Biochemist: The target is an HMA domain-containing protein from Dipteronia sinensis, possibly just one domain of it: MEQQMVIKVPMSGEKNRTKVLTIVAKTHGVTSVAIKGPDGDRVVVTGNRVDSAELTRSLRKKIGDATIVSMQSLNEST

The starting binder is an antibody Fv: VH: EVQLLESGGGLVQPGGSLRLSCAASGLNFEFFEMTWVRQAPGKGLEWVSGIFELLGGTYYADSVKGRFTISRDNSKNTLYLQMNSLRAEDTAVYYCAKGSLLRPYSWYWGQGTLVTVSS VL: DIQMTQSPSSLSASVGDRVTITCRSSQGIDTEYAWYQQKPEKAPQSLIYANTALESGVPSRFSGSGSGTDFTLTISNLQPEDFATYYCQQDLFRPLTFGGGTKVEIK

Here is the predicted structure of the unmutated complex.
Amino acid sequence: MEQQMVIKVPMSGEKNRTKVLTIVAKTHGVTSVAIKGPDGDRVVVTGNRVDSAELTRSLRKKIGDATIVSMQSLNEST
Amino acid sequence: EVQLLESGGGLVQPGGSLRLSCAASGLNFEFFEMTWVRQAPGKGLEWVSGIFELLGGTYYADSVKGRFTISRDNSKNTLYLQMNSLRAEDTAVYYCAKGSLLRPYSWYWGQGTLVTVSS
Amino acid sequence: DIQMTQSPSSLSASVGDRVTITCRSSQGIDTEYAWYQQKPEKAPQSLIYANTALESGVPSRFSGSGSGTDFTLTISNLQPEDFATYYCQQDLFRPLTFGGGTKVEIK
Repeated sequence: MEQQMVIKVPMSGEKNRTKVLTIVAKTHGVTSVAIKGPDGDRVVVTGNRVDSAELTRSLRKKIGDATIVSMQSLNEST
Repeated sequence: EVQLLESGGGLVQPGGSLRLSCAASGLNFEFFEMTWVRQAPGKGLEWVSGIFELLGGTYYADSVKGRFTISRDNSKNTLYLQMNSLRAEDTAVYYCAKGSLLRPYSWYWGQGTLVTVSS
Repeated sequence: DIQMTQSPSSLSASVGDRVTITCRSSQGIDTEYAWYQQKPEKAPQSLIYANTALESGVPSRFSGSGSGTDFTLTISNLQPEDFATYYCQQDLFRPLTFGGGTKVEIK
């Protein structure tokens, strides 16, 4: 099951963006991650069987308030 | 000062194989993505494959899945595309591109290398 | 994959004209759009990224607008060097996808 999600994370400065990339990259099931959005406050994540609640909790603990803005799973409808 | 240079294109018969290379210099992104984009003669742009430096995660267009393999040699700062089971419709100019993962920036493009698949 | 539908596929215009090229995505992509210009026998060159940000050196007669699924590139006061093919691209999800292109030709 492939998942794509966008998480809004308040990230001030490149140091926090690097921490976010690293936290997401180490999360089980993640296959890609990038920072997007005009304010650089969106984390775009692709992965398989990613625990989005645990990922969001980890981001909140280490960075700041994190909110899932969108999420979709591509293989469940087939 | 950013330079991407593709090589390895040429004429190959259907069913054959070819390996493309893209040498990168001057792109000092701490975290980056590299991709291959192709353009068939007289046609539009088609994204073929991508790789993320941080995770090594790879993505393929449906048209090339199972036939093409993207890879990277970090010690040489070089991107590769192994193309197997080539078909006439794979005939195109292949461009290498590189972008940052940390914030929105435009992609940096090479000049392309031509692959012709013809009997 | 996100489909990008670009229109028109070609148009004819004169120097000084205002032209508008549209692009529609198959799902919402916020502002994660790019626009490229390509001249014959050359690699594509970025004009606009993140929907409205002009690439360094791009004239202000180029502008991008839109959000959600519908986006436009506008070229005001068309110049001889603007006759080229233009592509939209989404940069939200992977694989990255392009519109089919719009060839802008001299009338």

Where does it sit?

Structural biologist: Across a helix, neighboring strands and their loops. All structures here are modeled, so every binding effect is a prediction, not a measurement. Binder residues carry HC or LC for heavy or light chain, unlabeled residues are the target's, and numbering is sequential along each chain.

Biochemist: Which direction does binding move with HC G57S and LC A53K?

Structural biologist: Neither original residue touches the target steadily. Predicted binding moves upward, making this design the baseline we build on. HC Ser57 rests against Thr31 and hydrogen-bonds to its backbone, while LC Lys53 reaches Pro38. Either added contact could contribute.

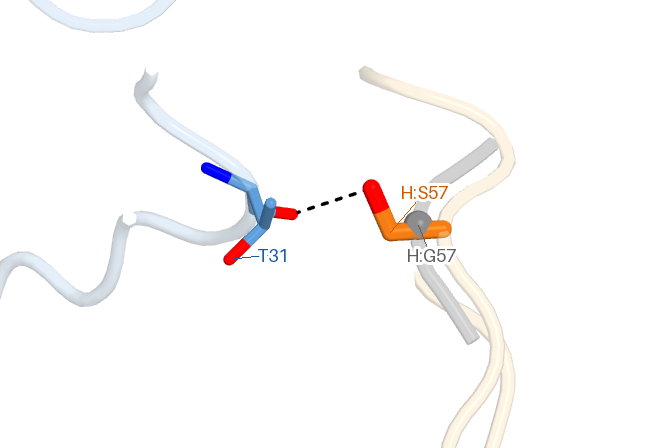
HC G57S beside target Thr31, with the old side chain gray, the new one orange and the target blue. These views use one predicted model apiece and draw its polar contacts as dashes; some don't hold up in repeat predictions, and the text doesn't count them.

Biochemist: How's binding affected by LC K53M and LC F93S?

Structural biologist: LC Lys53 touches Pro38, and LC Phe93 lies against Gln4 and Gln72. The predicted effect is strongly negative. No reliable binding arrangement emerges; losing the aromatic surface may matter, but the substitutions aren't separated.

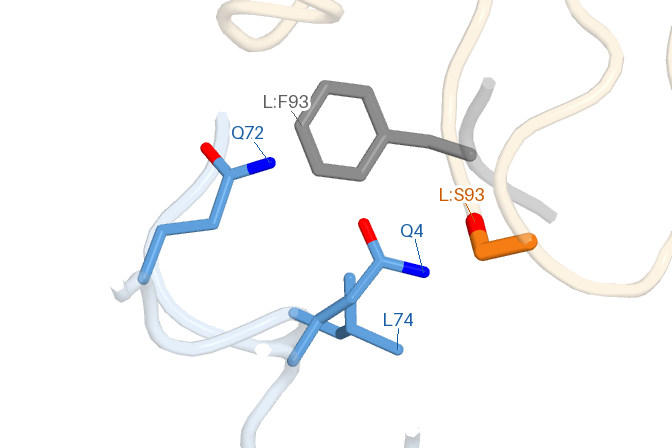
LC F93S with target Gln4, Gln72 and Leu74.

Biochemist: Does HC L55K with HC L101G improve binding, or is it a liability?

Structural biologist: HC Leu55 nestles among Ala25, Val30, Thr31 and Ser32; HC Leu101 touches Ala34 and pairs backbones with Ile35. It's a major predicted liability, leaving the antibody's placement uncertain. Lysine may bury a charge, and glycine may loosen the pairing loop.

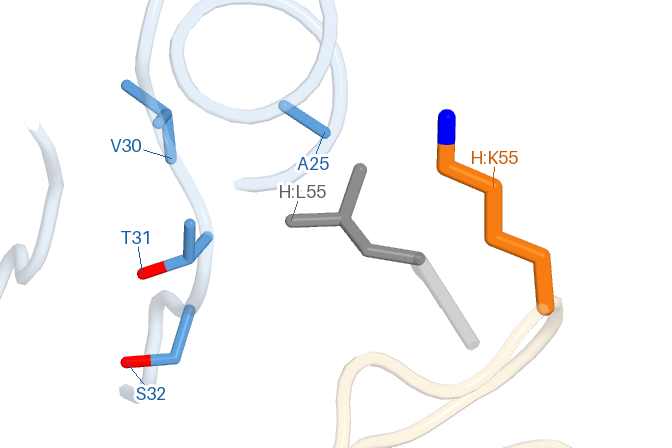
HC L55K overlaid on the baseline pose, with target Ala25, Val30, Thr31 and Ser32.

Biochemist: I need a binder at least as good as the baseline. Does HC L102I with LC E32R clear that bar?

Structural biologist: HC Leu102 lies along Glu14, Arg17, Thr18 and Leu21; LC Glu32 touches Lys36 and hydrogen-bonds to Gly37's backbone. The prediction falls far short, with no dependable complex. Arginine could repel Lys36, and isoleucine's earlier branching could fit the helix poorly.

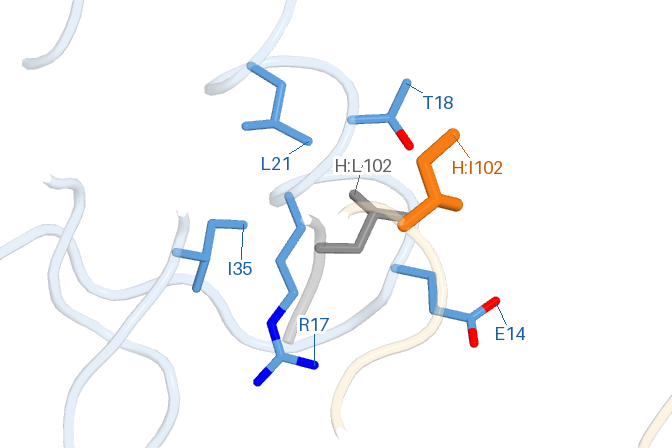
HC L102I with target Glu14, Arg17, Thr18 and Leu21.

Biochemist: In which direction do HC F52N and LC T31N push binding?

Structural biologist: HC Phe52 touches Ser32, and LC Thr31 touches Pro38. Predicted binding stays roughly put, so the baseline stands. HC Asn52 hydrogen-bonds to Ser32 and Val33's backbone, and LC Asn31 still meets Pro38. The new bonds may only repay the cost of shedding water.

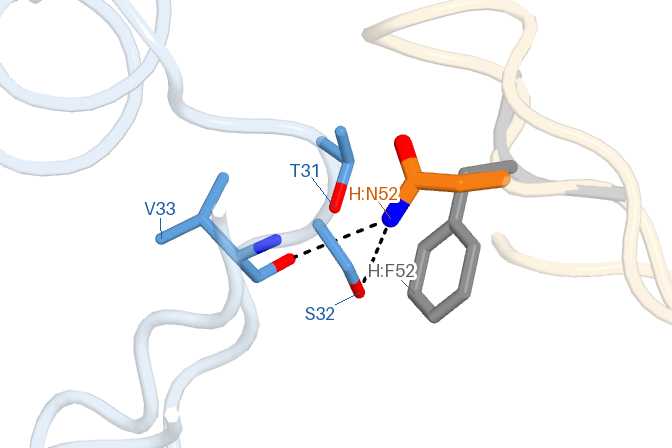
HC F52N with target Thr31, Ser32 and Val33.

Biochemist: Which way does binding move with LC A50V and LC L92S?

Structural biologist: LC Ala50 touches Pro38; LC Leu92 meets Val44 and hydrogen-bonds through its backbone to Gln4. The prediction moves downward. LC Val50 adds Gly37, while LC Ser92 keeps the bond but loses Val44. That lost hydrophobic contact may outweigh the gain.

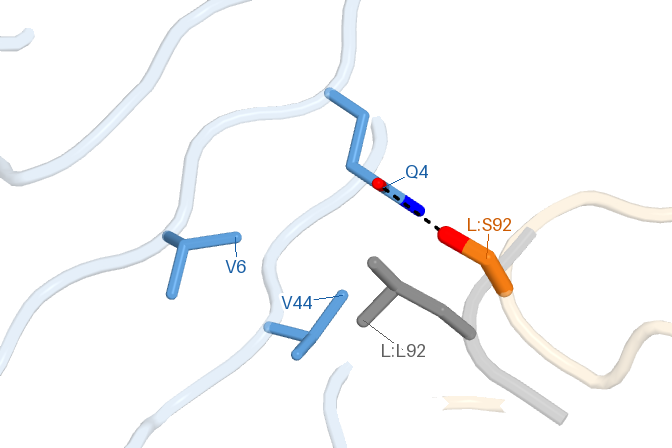
LC L92S with target Gln4, Val6 and Val44.

Biochemist: How's binding affected by LC E32H and LC L92I?

Structural biologist: The glutamate engages Lys36 and Gly37, the leucine Gln4 and Val44. The modeled effect is negative. LC His32 keeps those contacts without the negative charge; LC Ile92 adds Val6 but loses the Gln4 bond. Weaker attraction to Lys36 is one plausible cause.

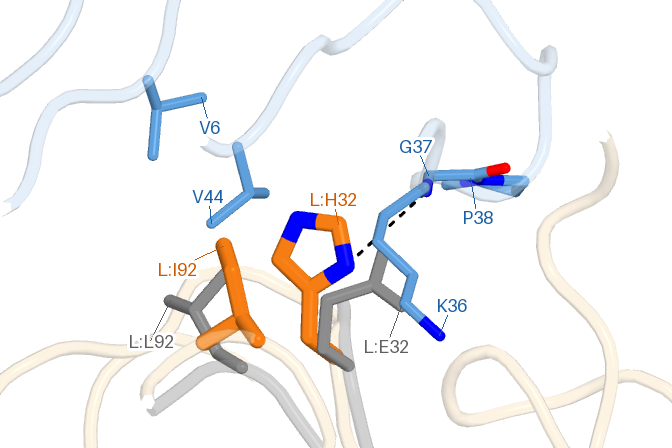
LC E32H and LC L92I with target Val6, Lys36, Gly37 and Val44.

Biochemist: Is LC E32K with LC F93A an improvement or a liability?

Structural biologist: The glutamate sits by Lys36 and Gly37, the ring by Gln4 and Gln72. It's a severe predicted liability, with no convincing docking. Like charges meeting at Lys36 and the missing ring could both hurt.

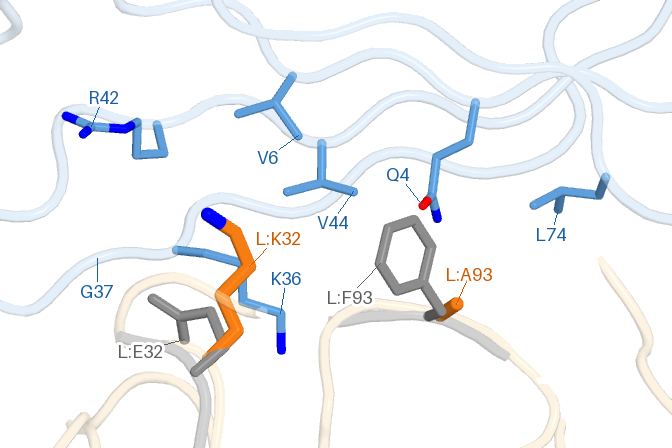
LC F93A and LC E32K overlaid on the baseline pose, with target Gln4, Val6, Lys36 and Gly37.

Biochemist: Does HC Y59F with LC L92I at least equal the baseline?

Structural biologist: HC Tyr59 only grazes Glu2, Thr31 and Ser32; LC Leu92 meets Gln4 and Val44. Yes, it roughly matches in predicted binding, but isn't carried forward. HC Phe59 settles against Thr31 and Ser32, and LC Ile92 keeps Val44. Isoleucine seems tolerated, which casts suspicion on LC E32H earlier.

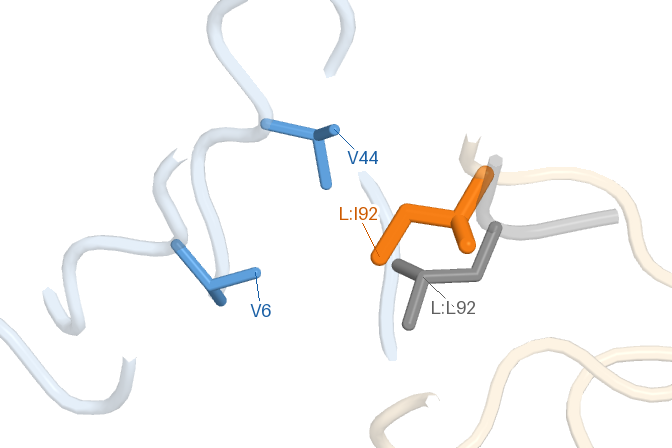
LC L92I with target Val6 and Val44.

Biochemist: In which direction do HC R103W and LC D30L push binding?

Structural biologist: HC Arg103 forms a salt bridge with Glu14 but sits near positive Arg17; LC Asp30 pairs with Arg42. The predicted push is upward, giving a new baseline. HC Trp103 spreads over Arg17, Ile35, Pro38, Asp39 and Gly40 and hydrogen-bonds to Gly37's backbone, while LC Leu30 finds Val6. Broader packing and less repulsion probably outweigh both lost salt bridges.

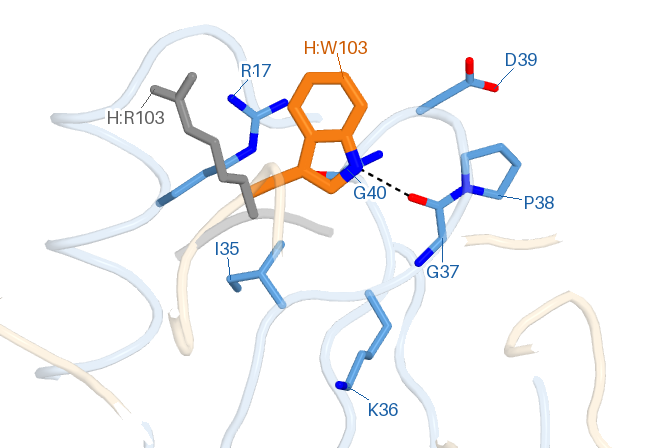
HC R103W with target Arg17 and Ile35 through Gly40.

Biochemist: Where does binding move with HC L55Y and LC D91A?

Structural biologist: HC Leu55 touches Ala25, Val30 and Thr31, and LC Asp91 forms a salt bridge with Lys36. Predicted binding moves sharply downward. HC Tyr55 keeps only Ala25, and LC Ala91 offers Lys36 just a backbone hydrogen bond. Tyrosine may be too bulky, though the lost charge and reduced light-chain contact with Pro38 could contribute.

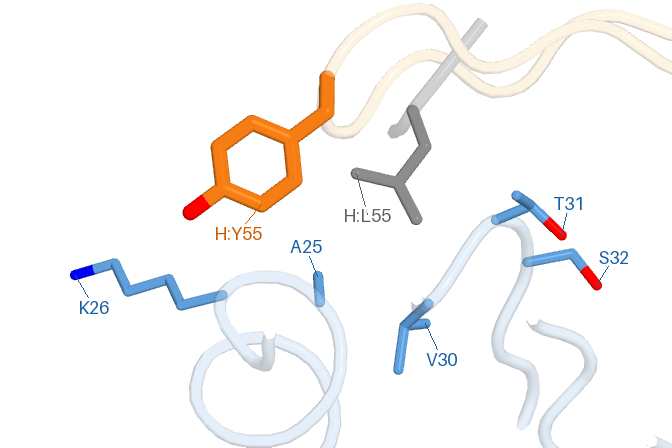
HC L55Y with target Ala25, Val30, Thr31 and Ser32.

Biochemist: How's binding affected by HC S57Y and LC F93Y?

Structural biologist: HC Ser57 bonds to Thr31's backbone; LC Phe93 covers Gln4, Gln72 and Leu74. The computed effect is very negative, without a trustworthy complex to inspect. Serine to tyrosine is much the larger change, so crowding near Thr31 is a reasonable guess.

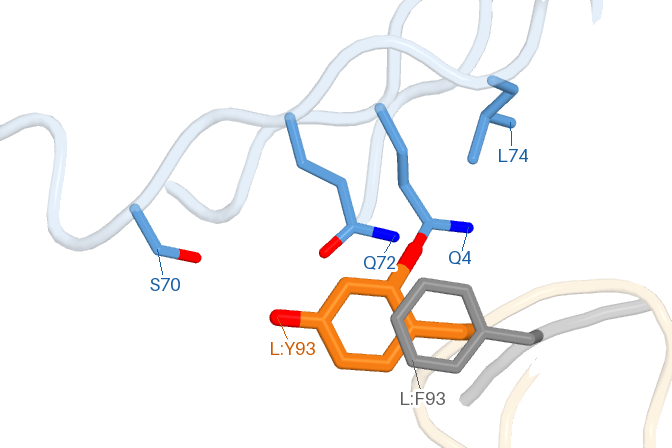
LC F93Y with target Gln4, Ser70, Gln72 and Leu74.

Biochemist: Do LC T31M and LC E32S improve binding, or are they a liability?

Structural biologist: LC Thr31 touches Pro38, while LC Glu32 holds Lys36 and Gly37. They're a large predicted liability, and the binding geometry is unresolved. Every design replacing this glutamate has suffered, suggesting it matters, although it never changes alone.

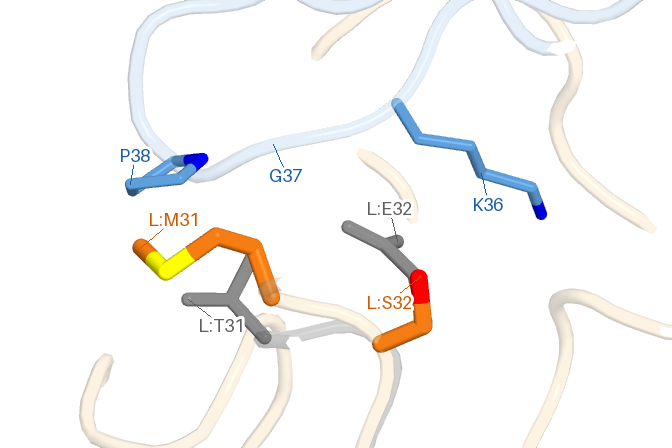
LC T31M and LC E32S with target Lys36, Gly37 and Pro38.

Biochemist: Does HC G99S with LC L96Y clear the baseline's bar?

Structural biologist: Neither old residue makes steady target contact. Yes, it's predicted to surpass the baseline, and replaces it. The new residues make none either. Elsewhere, HC Phe52 gains Thr31 and Val33, while some contacts disappear, including LC Asp91's salt bridge to Lys36. The contacts don't explain the gain; altered loop shape might.

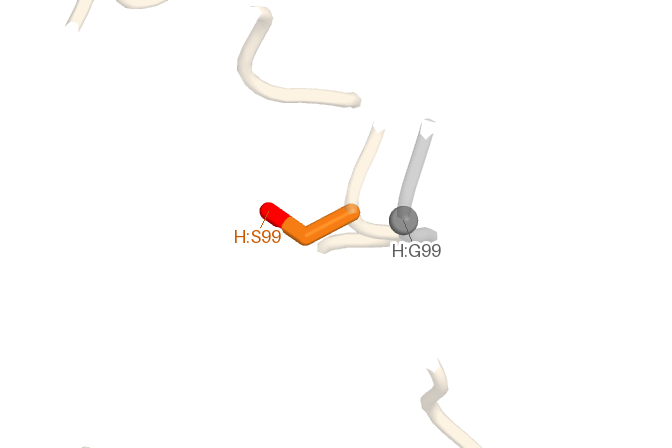
HC G99S, with no target residue close enough to draw.

Biochemist: Which way do HC F52V and LC F93Y push binding?

Structural biologist: HC Phe52 spans Thr31 to Val33; LC Phe93 touches Gln4, Val6, Val44 and Gln72. The prediction goes upward, and both substitutions stay. LC Tyr93 lies against Gln4, Gln72 and Leu74, hydrogen-bonding to Gln72. HC Val52 keeps only Ser32, but HC Leu54 regains Ala25, and HC Leu55 regains Val30 and Ser32. The new bond and better-seated leucines may both help. This also points toward HC S57Y in the earlier setback, albeit on a different baseline.

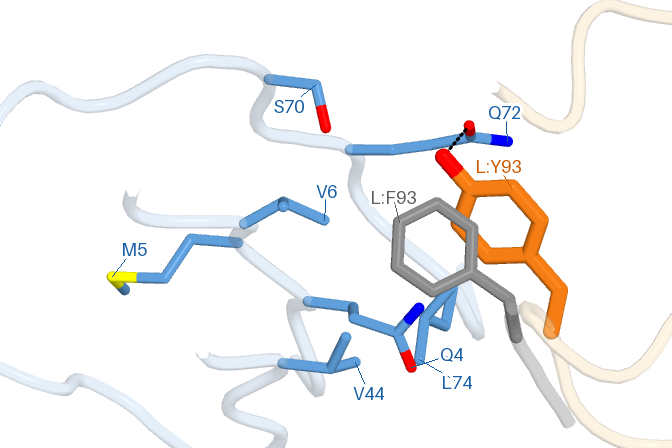
LC F93Y with target Gln4, Val6, Val44, Gln72 and Leu74.

Biochemist: Which direction does binding move with HC L101F and HC W103L?

Structural biologist: HC Leu101 engages Ala34 and Ile35; HC Trp103 covers Arg17, Ile35 and the Gly37 to Gly40 loop. Predicted binding moves downward. HC Phe101 keeps its contacts and adds Val33, but HC Leu103 reaches only Gly40. Losing tryptophan's broad face is the likelier cause.

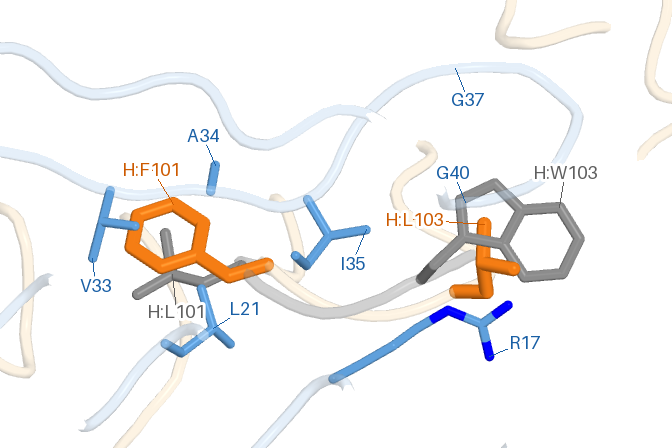
HC W103L and HC L101F with target Arg17, Val33, Ala34, Ile35 and Gly40.

Biochemist: Which design is best overall?

Structural biologist: The one carrying HC F52V, G57S, G99S and R103W with LC D30L, A53K, F93Y and L96Y, predicted to bind far better than the start: VH: EVQLLESGGGLVQPGGSLRLSCAASGLNFEFFEMTWVRQAPGKGLEWVSGIVELLGSTYYADSVKGRFTISRDNSKNTLYLQMNSLRAEDTAVYYCAKSSLLWPYSWYWGQGTLVTVSS VL: DIQMTQSPSSLSASVGDRVTITCRSSQGILTEYAWYQQKPEKAPQSLIYANTKLESGVPSRFSGSGSGTDFTLTISNLQPEDFATYYCQQDLYRPYTFGGGTKVEIK

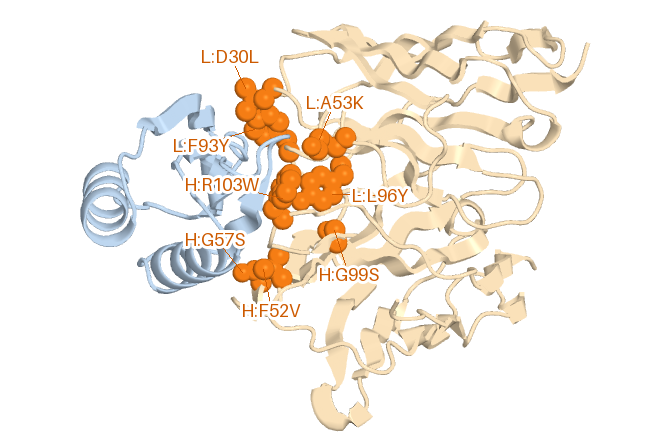
The final complex, with the target pale blue, the binder pale orange and side chains differing from the start as orange spheres.

Biochemist: So what does this target want from a binder?

Structural biologist: Substitutions come in pairs, so individual preferences are inferred. The predictions favor hydrophobic cover on the helix from HC Phe31, Leu54, Leu55 and Leu102, backbone pairing between HC Leu101 and the target's Ile35, and a small hydrogen-bonding residue at HC 57. Around Lys36 and the following loop, they favor a broad aromatic at HC 103 and glutamate at LC 32, with LC Lys53 against Pro38. Over the strands, they favor aliphatic side chains at LC 30 and LC 92 for Val6 and Val44, and an aromatic at LC 93, where tyrosine can bond to Gln72. HC 52 appears tolerant of smaller residues.

They argue against replacing LC Glu32, putting lysine or tyrosine at HC 55, adding bulk at HC 57, or shrinking HC 103, LC 92 or LC 93. Glycine at HC 101 and isoleucine at HC 102 are also suspect.